User: The target is an HTH arsR-type domain-containing protein from Exiguobacterium.

Target sequence: MDSRHTEEQADLLALQKFQHNFENSLKSSIIYLLRDGALTIGELEQRIDQSHGQILEQLQELIEDGLVIQQMSEKVHGLAYYLTAPAEDLVRQFKESIRWSKQHIRY

Starting binder: SSSSGSISREEAERRLLALARRARRAELEYERARRRAGGDEEAEAEARRRYFRTGFQIMSEVRRTMRLAQ

Computed backbone of the complex, before any changes:
Amino acid sequence: MDSRHTEEQADLLALQKFQHNFENSLKSSIIYLLRDGALTIGELEQRIDQSHGQILEQLQELIEDGLVIQQMSEKVHGLAYYLTAPAEDLVRQFKESIRWSKQHIRY
Amino acid sequence: SSSSGSISREEAERRLLALARRARRAELEYERARRRAGGDEEAEAEARRRYFRTGFQIMSEVRRTMRLAQ
């Protein structure tokens, strides 16, 4: 019985779980989608396979976290959602533009 | 393939184990920070920002490690 081997197996399982949860996280999907510019709630709903209420709840938490701002947009005559500078820094570190929350993003 | 910039399977496994430990620490630190915040909205927001920062870094490194191991 080797506790190091068992601990390494637990670590790899935790990484797989972390990757799965993070990629399927609705907040992560929203942040990723906003990387190219502001979107409305309707545009987010078109790209995320989640309910309107779930998306709105997560947007509210992201606003409280200082990662997203909601502003009236003259372009769409309504509310649009933008990444803040701290959130843009997070996404820049990821360096890729491909989707990593495929289960939450529709094509 | 003998392309430059590849790594061995053993090196990739070593890097993935290090990333796994970092992911485990990030989850535990997030859980602890949430409990310590005790409903303080600013403390919870800071914990979430740190968790997302660490998560993006880990995912980028996992993807890079997997690509280099091909």
């Amino acid at each position: 019985m080797d506790s190091r081997h068992t601990e390494e197996q637990a670590d790899l399982l935790a990484l797989q779980k972390f990757q799965h949860n993070f990629e399927n996280s609705l907040k992560s999907s929203i942040i990723y989608l906003l990387r190219d510019g502001a979107l409305t709630i309707g545009e987010l709903e078109q790209r995320i396979d989640q309910s309107h209420g779930q998306i709105l709840e997560q947007l509210q938490e992201l606003i409280e976290d200082g990662l997203v701002i909601q502003q009236m947009s003259e372009k769409v005559h309504g509310l649009a959602y933008y990444l803040t500078a701290p959130a843009e820094d997070l996404v820049r570190q990821f360096k890729e533009s491909i989707r990593w929350s495929k289960q939450h993003i529709r094509y | 393939s003998s392309s430059s910039g590849s790594i061995s399977r053993e090196e990739a496994e070593r890097r993935l184990l290090a990333l796994a430990r970092r992911a485990r620490r990030a989850e535990l630190e997030y859980e602890r920070a949430r409990r310590r915040a005790g409903g303080d909205e600013e403390a919870e927001a800071e914990a979430r920002r740190r968790y997302f920062r660490t998560g993006f870094q880990i995912m980028s490194e996992v993807r890079r490690t997997m690509r280099l191991a091909q």

Every structure and outcome here reflects a computed view of the interface rather than a measurement. How does a candidate with the binder edits Gly55Ser and Arg63Ala compare with the start?

Model: Predicted binding is much stronger, so it becomes the reference on which further edits are made. On the binder's second helix, Ser55 rests against target Phe18 and Phe22, which glycine only grazes. Ala63 meets target Gln93, whereas arginine brushes target Ile98. Closer packing may help, but the edits' effects cannot be separated.

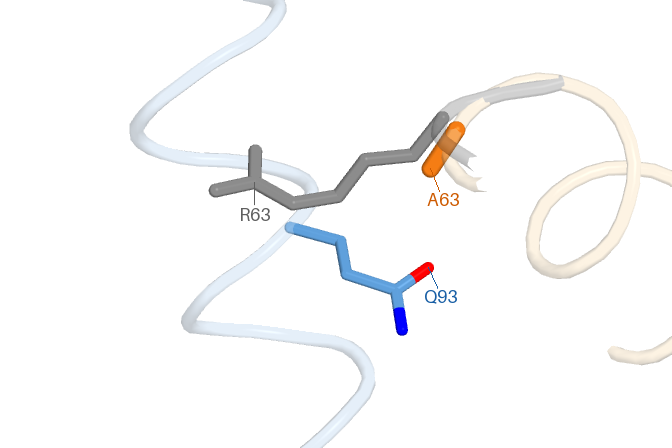
Arg63Ala beside target Gln93, with the old side chain gray, the new one orange and the target blue. Here and below, any dashes link polar atoms that lie close in one sampled model; only those that persist from model to model count as bonds in the text.

User: What about Arg53Asn, Met59Tyr and Arg67Ser?

Model: The calculation strongly disfavors them and finds no reliable pose. In the reference, binder Arg53 forms a salt bridge with target Asp65, Met59 lies against target Phe18, Gln19 and Phe22, and Arg67 skims target Gln93. Losing the charge pair or crowding the methionine's site with a rigid ring could be responsible.

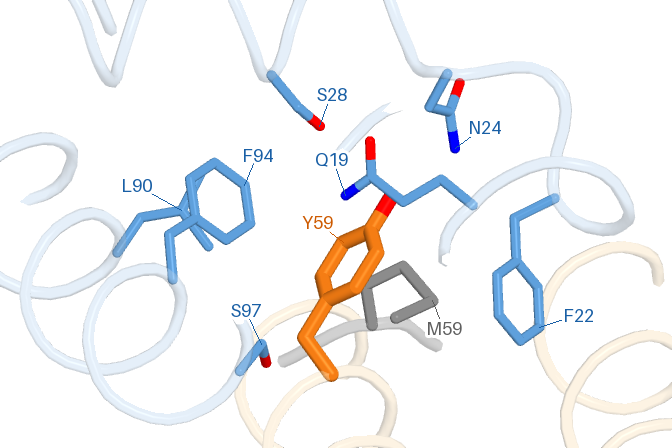
Met59Tyr among target Gln19, Phe22, Leu90 and Phe94.

User: And Leu16Phe, Phe56Tyr and Ile58Val?

Model: Predicted binding is far weaker, and the binder's placement is uncertain. Its Leu16 and Ile58 normally touch target Leu15 and Phe18 respectively, while its Phe56 sits among target Phe22, Leu67 and Leu90. A tyrosine hydroxyl may be hard to bury in that oily patch, though the other size changes could also matter.

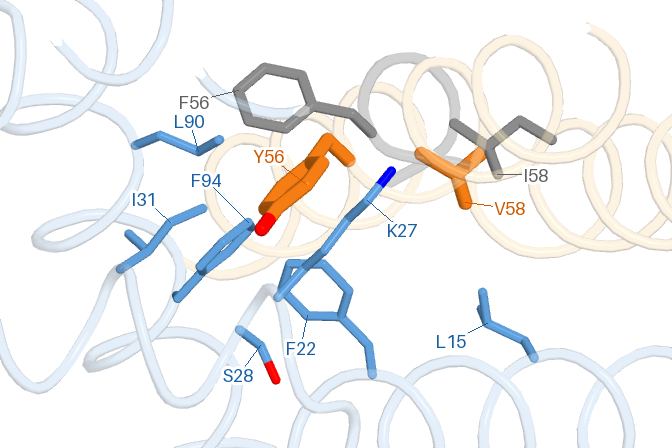
Phe56Tyr and Ile58Val with target Leu15, Phe22 and Leu90.

User: How do Phe52Asp, Ser60Trp and Ala63Ser fare?

Model: They are heavily disfavored by the calculation. Binder Phe52 covers target Phe22, Lys27 and Leu62, but aspartate only grazes that lysine. The pose shifts, bringing Trp60 onto target Leu67 and Pro86 and Ser63 onto target Leu90, while binder Met59 leaves target Phe18. The new contacts apparently cannot replace the lost hydrophobic packing.

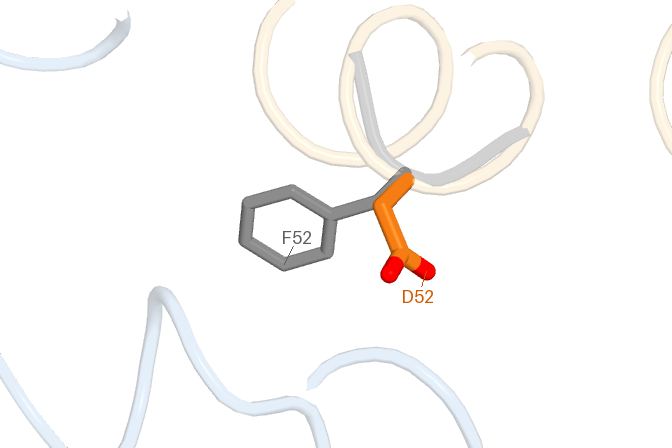
The binder's Phe52Asp edit in close-up.

User: What do Leu19Phe and Arg53Asn do?

Model: They greatly weaken predicted binding, leaving no dependable pose. Binder Leu19 hardly reaches target Leu15, and the neutral Asn53 cannot keep arginine's salt bridge to target Asp65. That loss is a plausible cause, as is the added bulk at position 19.

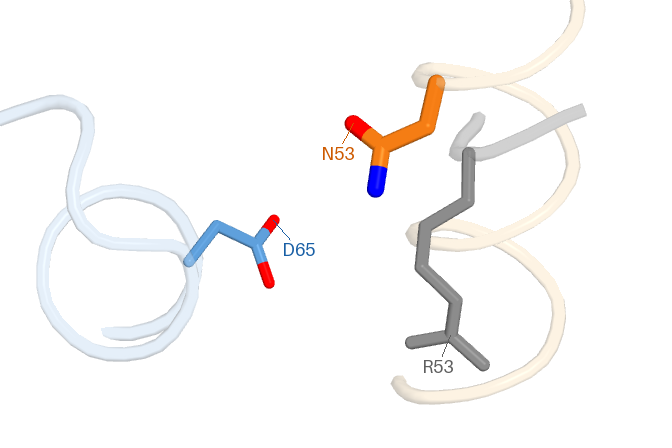
Arg53Asn next to target Asp65.

User: What happens with Arg49Glu and Phe52Ile?

Model: This candidate is strongly disfavored in the prediction and cannot be placed confidently. Binder Arg49 lies against target Glu61, which would probably repel a glutamate. The branched Ile52 may also fail to match the flat ring's reach across target Phe22, Lys27 and Leu62.

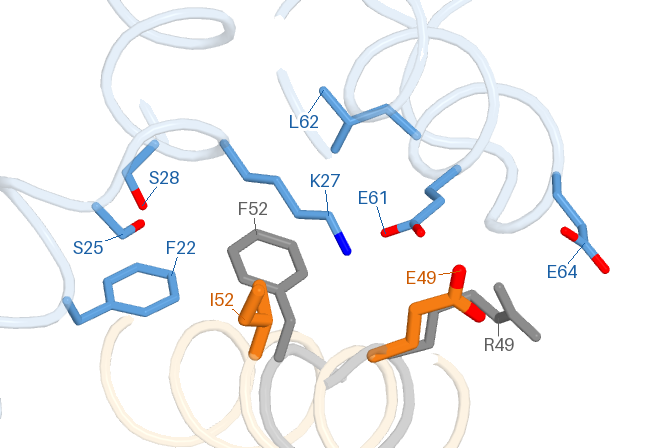
Phe52Ile and Arg49Glu overlaid on the reference pose, near target Phe22, Lys27 and Glu61.

User: How about Leu19Gln, Ser60Tyr and Arg64Met?

Model: Binding is predicted to be much weaker, with no settled arrangement. The original residues make only glancing contact, Leu19 with target Leu15, Ser60 with target Leu90 and Gln93, and Arg64 with that same glutamine. These contacts do not explain so large a drop.

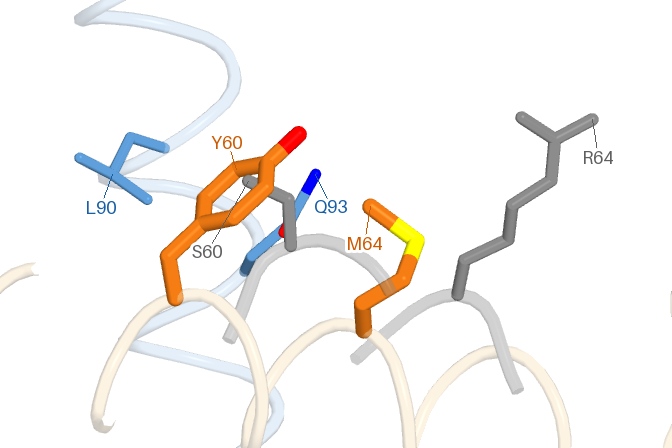
Ser60Tyr and Arg64Met beside target Leu90 and Gln93.

User: And Arg9Leu with Glu13Arg?

Model: The calculation favors this candidate, and it becomes the reference. On the binder's first helix, Glu13 sits near the equally negative target Glu8. Arg13 instead forms a salt bridge with it and leans on target Leu12. Position 9 has no lasting target contact either way. Turning repulsion into attraction is a reasonable explanation, although neither edit is tested alone.

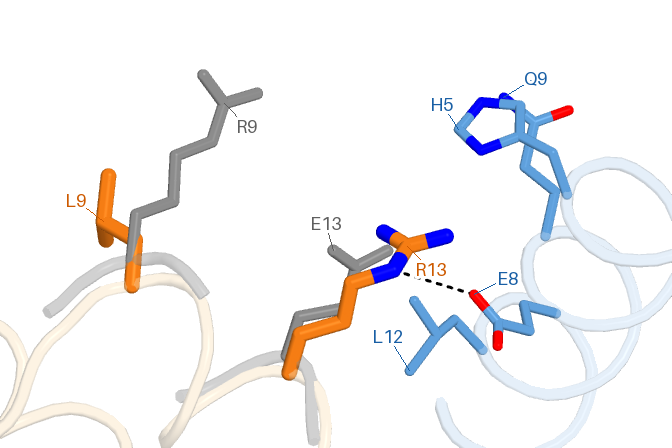
Glu13Arg and Arg9Leu with target Glu8 and Leu12.

User: What comes of Ala23Met, Glu44Leu and Ser55Gly?

Model: Predicted binding is stronger, and all three edits enter the reference. Where Ala23 reaches only target Phe18, the longer Met23 also covers target Ala14 and Leu15. Position 44 makes no steady contact, and the restored Gly55 just brushes target Phe18, so serine is evidently dispensable here. The pose shifts, moving binder Leu16 and Leu17 onto target Ile105. The gain may come from the added nonpolar surface, the new seating or both.

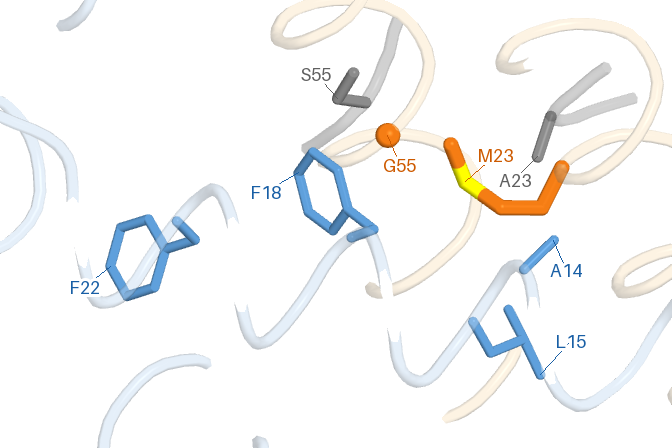
Ala23Met and Ser55Gly with target Ala14, Leu15, Phe18 and Phe22.

User: How do Leu16Phe and Glu27Met compare?

Model: Predicted binding is weaker, so the reference stands. Phe16 meets the same target residues as leucine: Trp100, Ser101 and Ile105. Met27 touches target Ala14 and Lys17 but gives up glutamate's salt bridge to that lysine. The extra hydrophobic bulk seems a poor exchange for the charge pair.

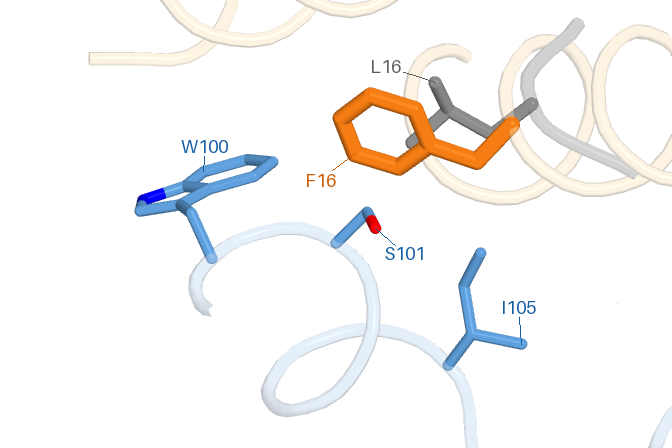
Leu16Phe against target Trp100, Ser101 and Ile105.

User: What about Leu9Lys and Phe56Asp?

Model: The pair is sharply disfavored by the calculation, and no trustworthy pose emerges. Binder Leu9 only skims target Trp100 and His104, but binder Phe56 nestles among target Phe18, Phe22, Lys27, Leu67 and Leu90. Aspartate would likely leave a gap and put a charge in a largely nonpolar site.

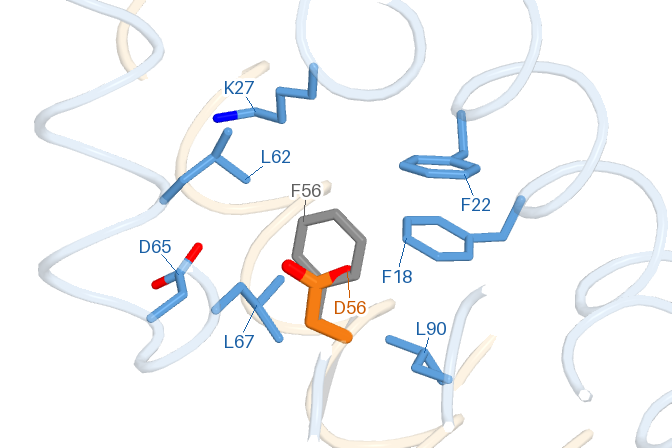
Phe56Asp overlaid on the reference pose, among target Phe18, Phe22, Leu67 and Leu90.

User: And Arg13Gln, Leu16Ile and Arg21Tyr?

Model: Computed binding is far weaker, with the placement unresolved. The binder's Arg13 and Arg21 pair with target Glu8 and Asp11, and neutral replacements cannot keep those salt bridges. Isoleucine branches closer to the backbone than leucine and may also fit less well against target Trp100 and Ile105.

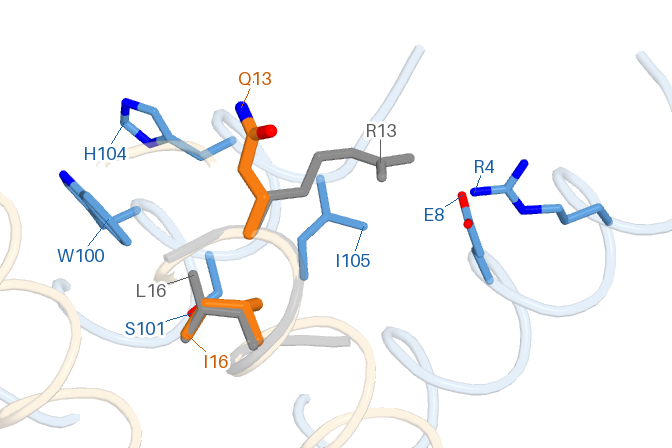
Arg13Gln and Leu16Ile overlaid on the reference pose, near target Glu8, Trp100 and Ile105.

User: What is the effect of Met23Phe, Phe52Leu and Ile58Ala?

Model: The calculation strongly disfavors them and yields no convincing complex. A stiff ring may not fit where Met23 lies along target Ala14, Leu15 and Phe18. Leucine may underfill the site of binder Phe52, which spans target Phe18, Asn21, Phe22, Ser25 and Lys27. Binder Ile58 has only a light touch on target Leu15 to lose.

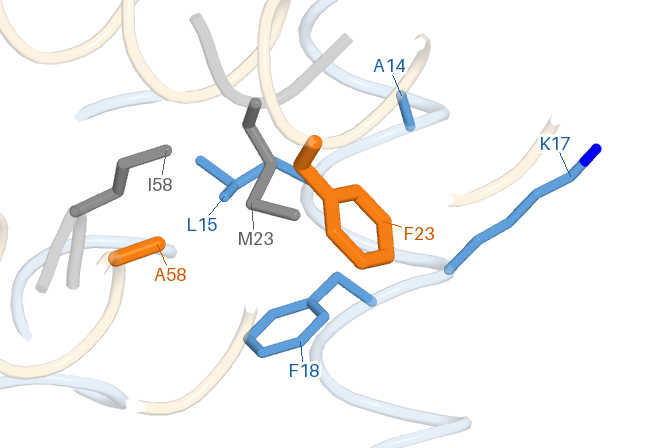
Met23Phe and Ile58Ala with target Ala14, Leu15 and Phe18.

User: How does Phe56Arg with Ala63Val do?

Model: Predicted binding weakens greatly. Of the ring's partners, Arg56 keeps only target Leu67, and binder Arg49 loses its salt bridge to target Asp65. Val63 settles against target Gln93, which apparently does not offset the missing aromatic packing.

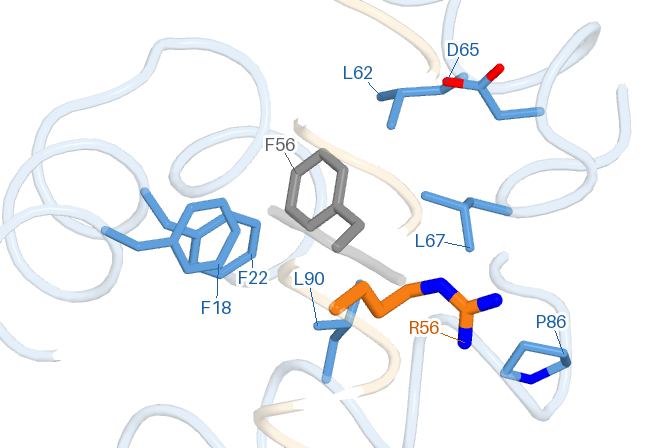
Phe56Arg among target Phe18, Phe22, Leu67 and Leu90.

User: What about Arg21Pro, Phe52His and Val62Ile?

Model: This candidate is heavily disfavored by the calculation. Pro21 drops the salt bridge to target Asp11 and may distort the first helix, while His52 retains only target Phe22. Position 62 moves from target Ser97 to target Leu15 and Gln19, and binder Ala20 loses target Leu12 and Leu15. Both helices seem to give up useful contacts.

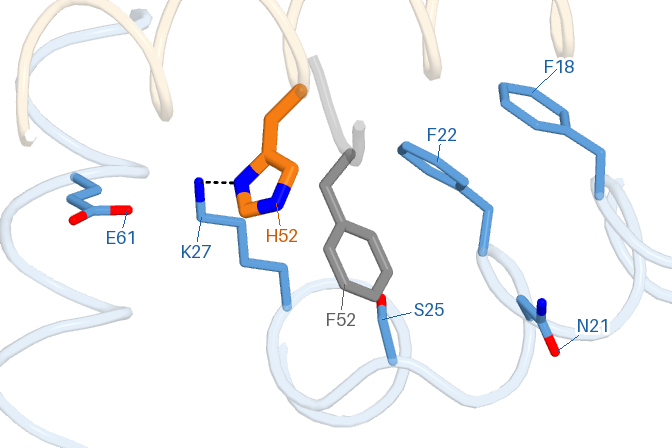
Phe52His with target Phe18, Asn21, Phe22 and Lys27.

User: And Glu27Ile with Tyr51Phe?

Model: Much weaker binding is predicted, without a reliable pose. Binder Glu27 pairs with target Lys17, and binder Tyr51 rests on target Phe18 while hydrogen bonding to target Asn21. Both edits remove polar groups, suggesting that this stretch needs more than hydrophobic contact.

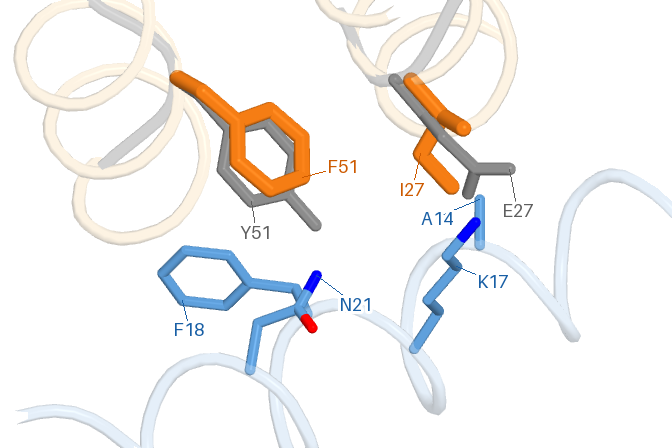
Tyr51Phe and Glu27Ile overlaid on the reference pose, near target Lys17, Phe18 and Asn21.

User: How do Arg49Thr, Phe52Val and Gly55Glu fare?

Model: The calculation disfavors them by a wide margin and leaves the pose in doubt. Threonine cannot reproduce the salt bridges from Arg49 to target Glu64 and Asp65, and valine is much smaller than the ring it replaces. Glu55 would add bulk and charge beside target Phe18. Any of these could contribute.

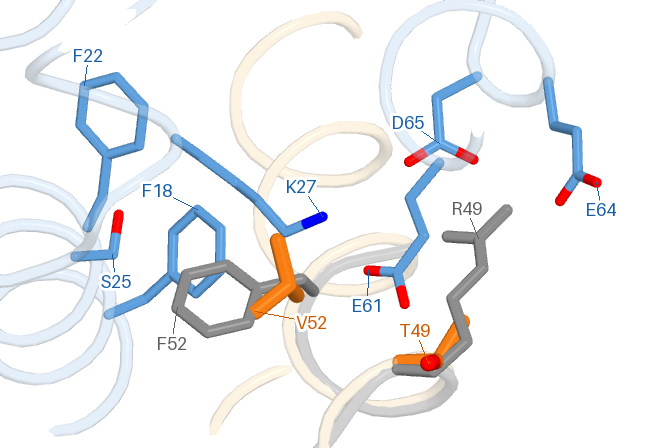
Phe52Val and Arg49Thr overlaid on the reference pose, near target Phe22, Glu64 and Asp65.

User: What do Leu17Glu and Arg21Leu do?

Model: They make predicted binding far weaker, and no clear docking remains. Binder Leu17 lies against target Glu8 and Ile105, so glutamate would face a like charge, while Leu21 cannot pair with target Asp11. A more negative first helix probably suits this acidic surface poorly.

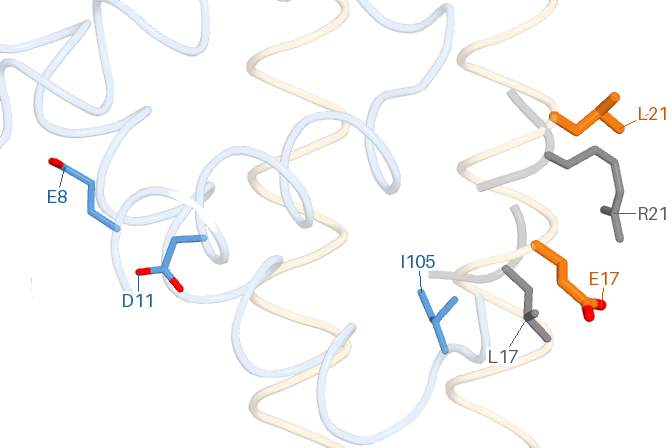
Leu17Glu and Arg21Leu with target Glu8, Asp11 and Ile105.

User: What happens with Arg53Thr and Ala63Arg?

Model: They are strongly disfavored by the calculation. Thr53 loses arginine's contact with target Asp65. Arg63 gains a salt bridge to target Glu96, where alanine only brushes target Gln93 and Ser97, yet binder Leu16 and Leu17 lose target Ser101 and Ile105 respectively. The new charge pair appears insufficient to cover these losses.

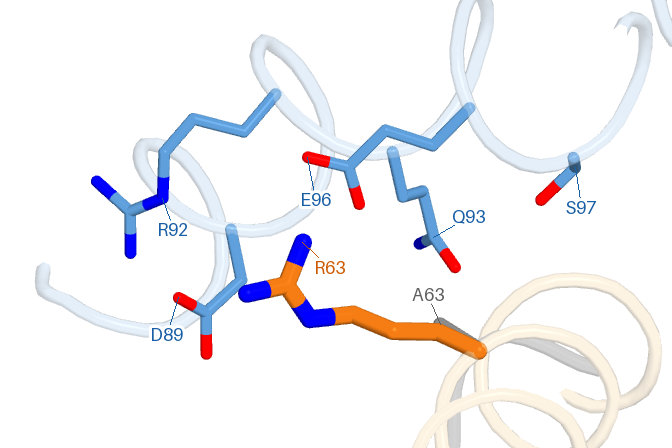
Ala63Arg near target Gln93, Glu96 and Ser97.

User: Which candidate is best overall?

Model: It is the reference carrying Arg9Leu, Glu13Arg, Ala23Met, Glu44Leu and Arg63Ala, with position 55 back at glycine. Its interface is modelled confidently, and its predicted binding is much stronger than the start's.

Final binder: SSSSGSISLEEARRRLLALARRMRRAELEYERARRRAGGDEEALAEARRRYFRTGFQIMSEVARTMRLAQ

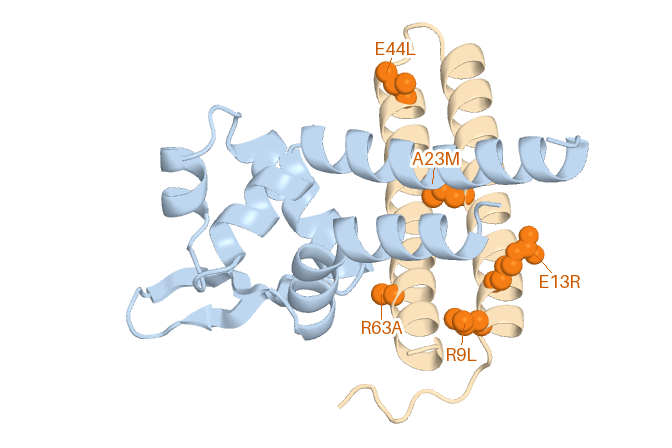
The final complex, with the target pale blue, the binder pale orange and side chains that differ from the start as orange spheres.

User: What does this target want from a binder?

Model: The predictions favor a hydrophobic center bordered by matched charges, though grouped edits leave each position's role an inference. Binder Phe52 and Phe56 cover target Phe18 and Phe22, with flexible methionines at 23 and 59 alongside. Binder Leu16 and Leu17 reach target Ile105, and binder Tyr51 offers a hydrogen bond to target Asn21.

Around that center, the favored binder has Arg13, Arg21 and Arg24 facing target Glu7, Glu8 and Asp11, Arg49 and Arg53 near target Asp65, and Glu27 and Glu31 pairing with target Lys17. Its positions 55 and 63 stay small.

The predictions argue against replacing either central phenylalanine, even conservatively, removing the salt bridges, or placing acidic side chains opposite the target's acidic patches.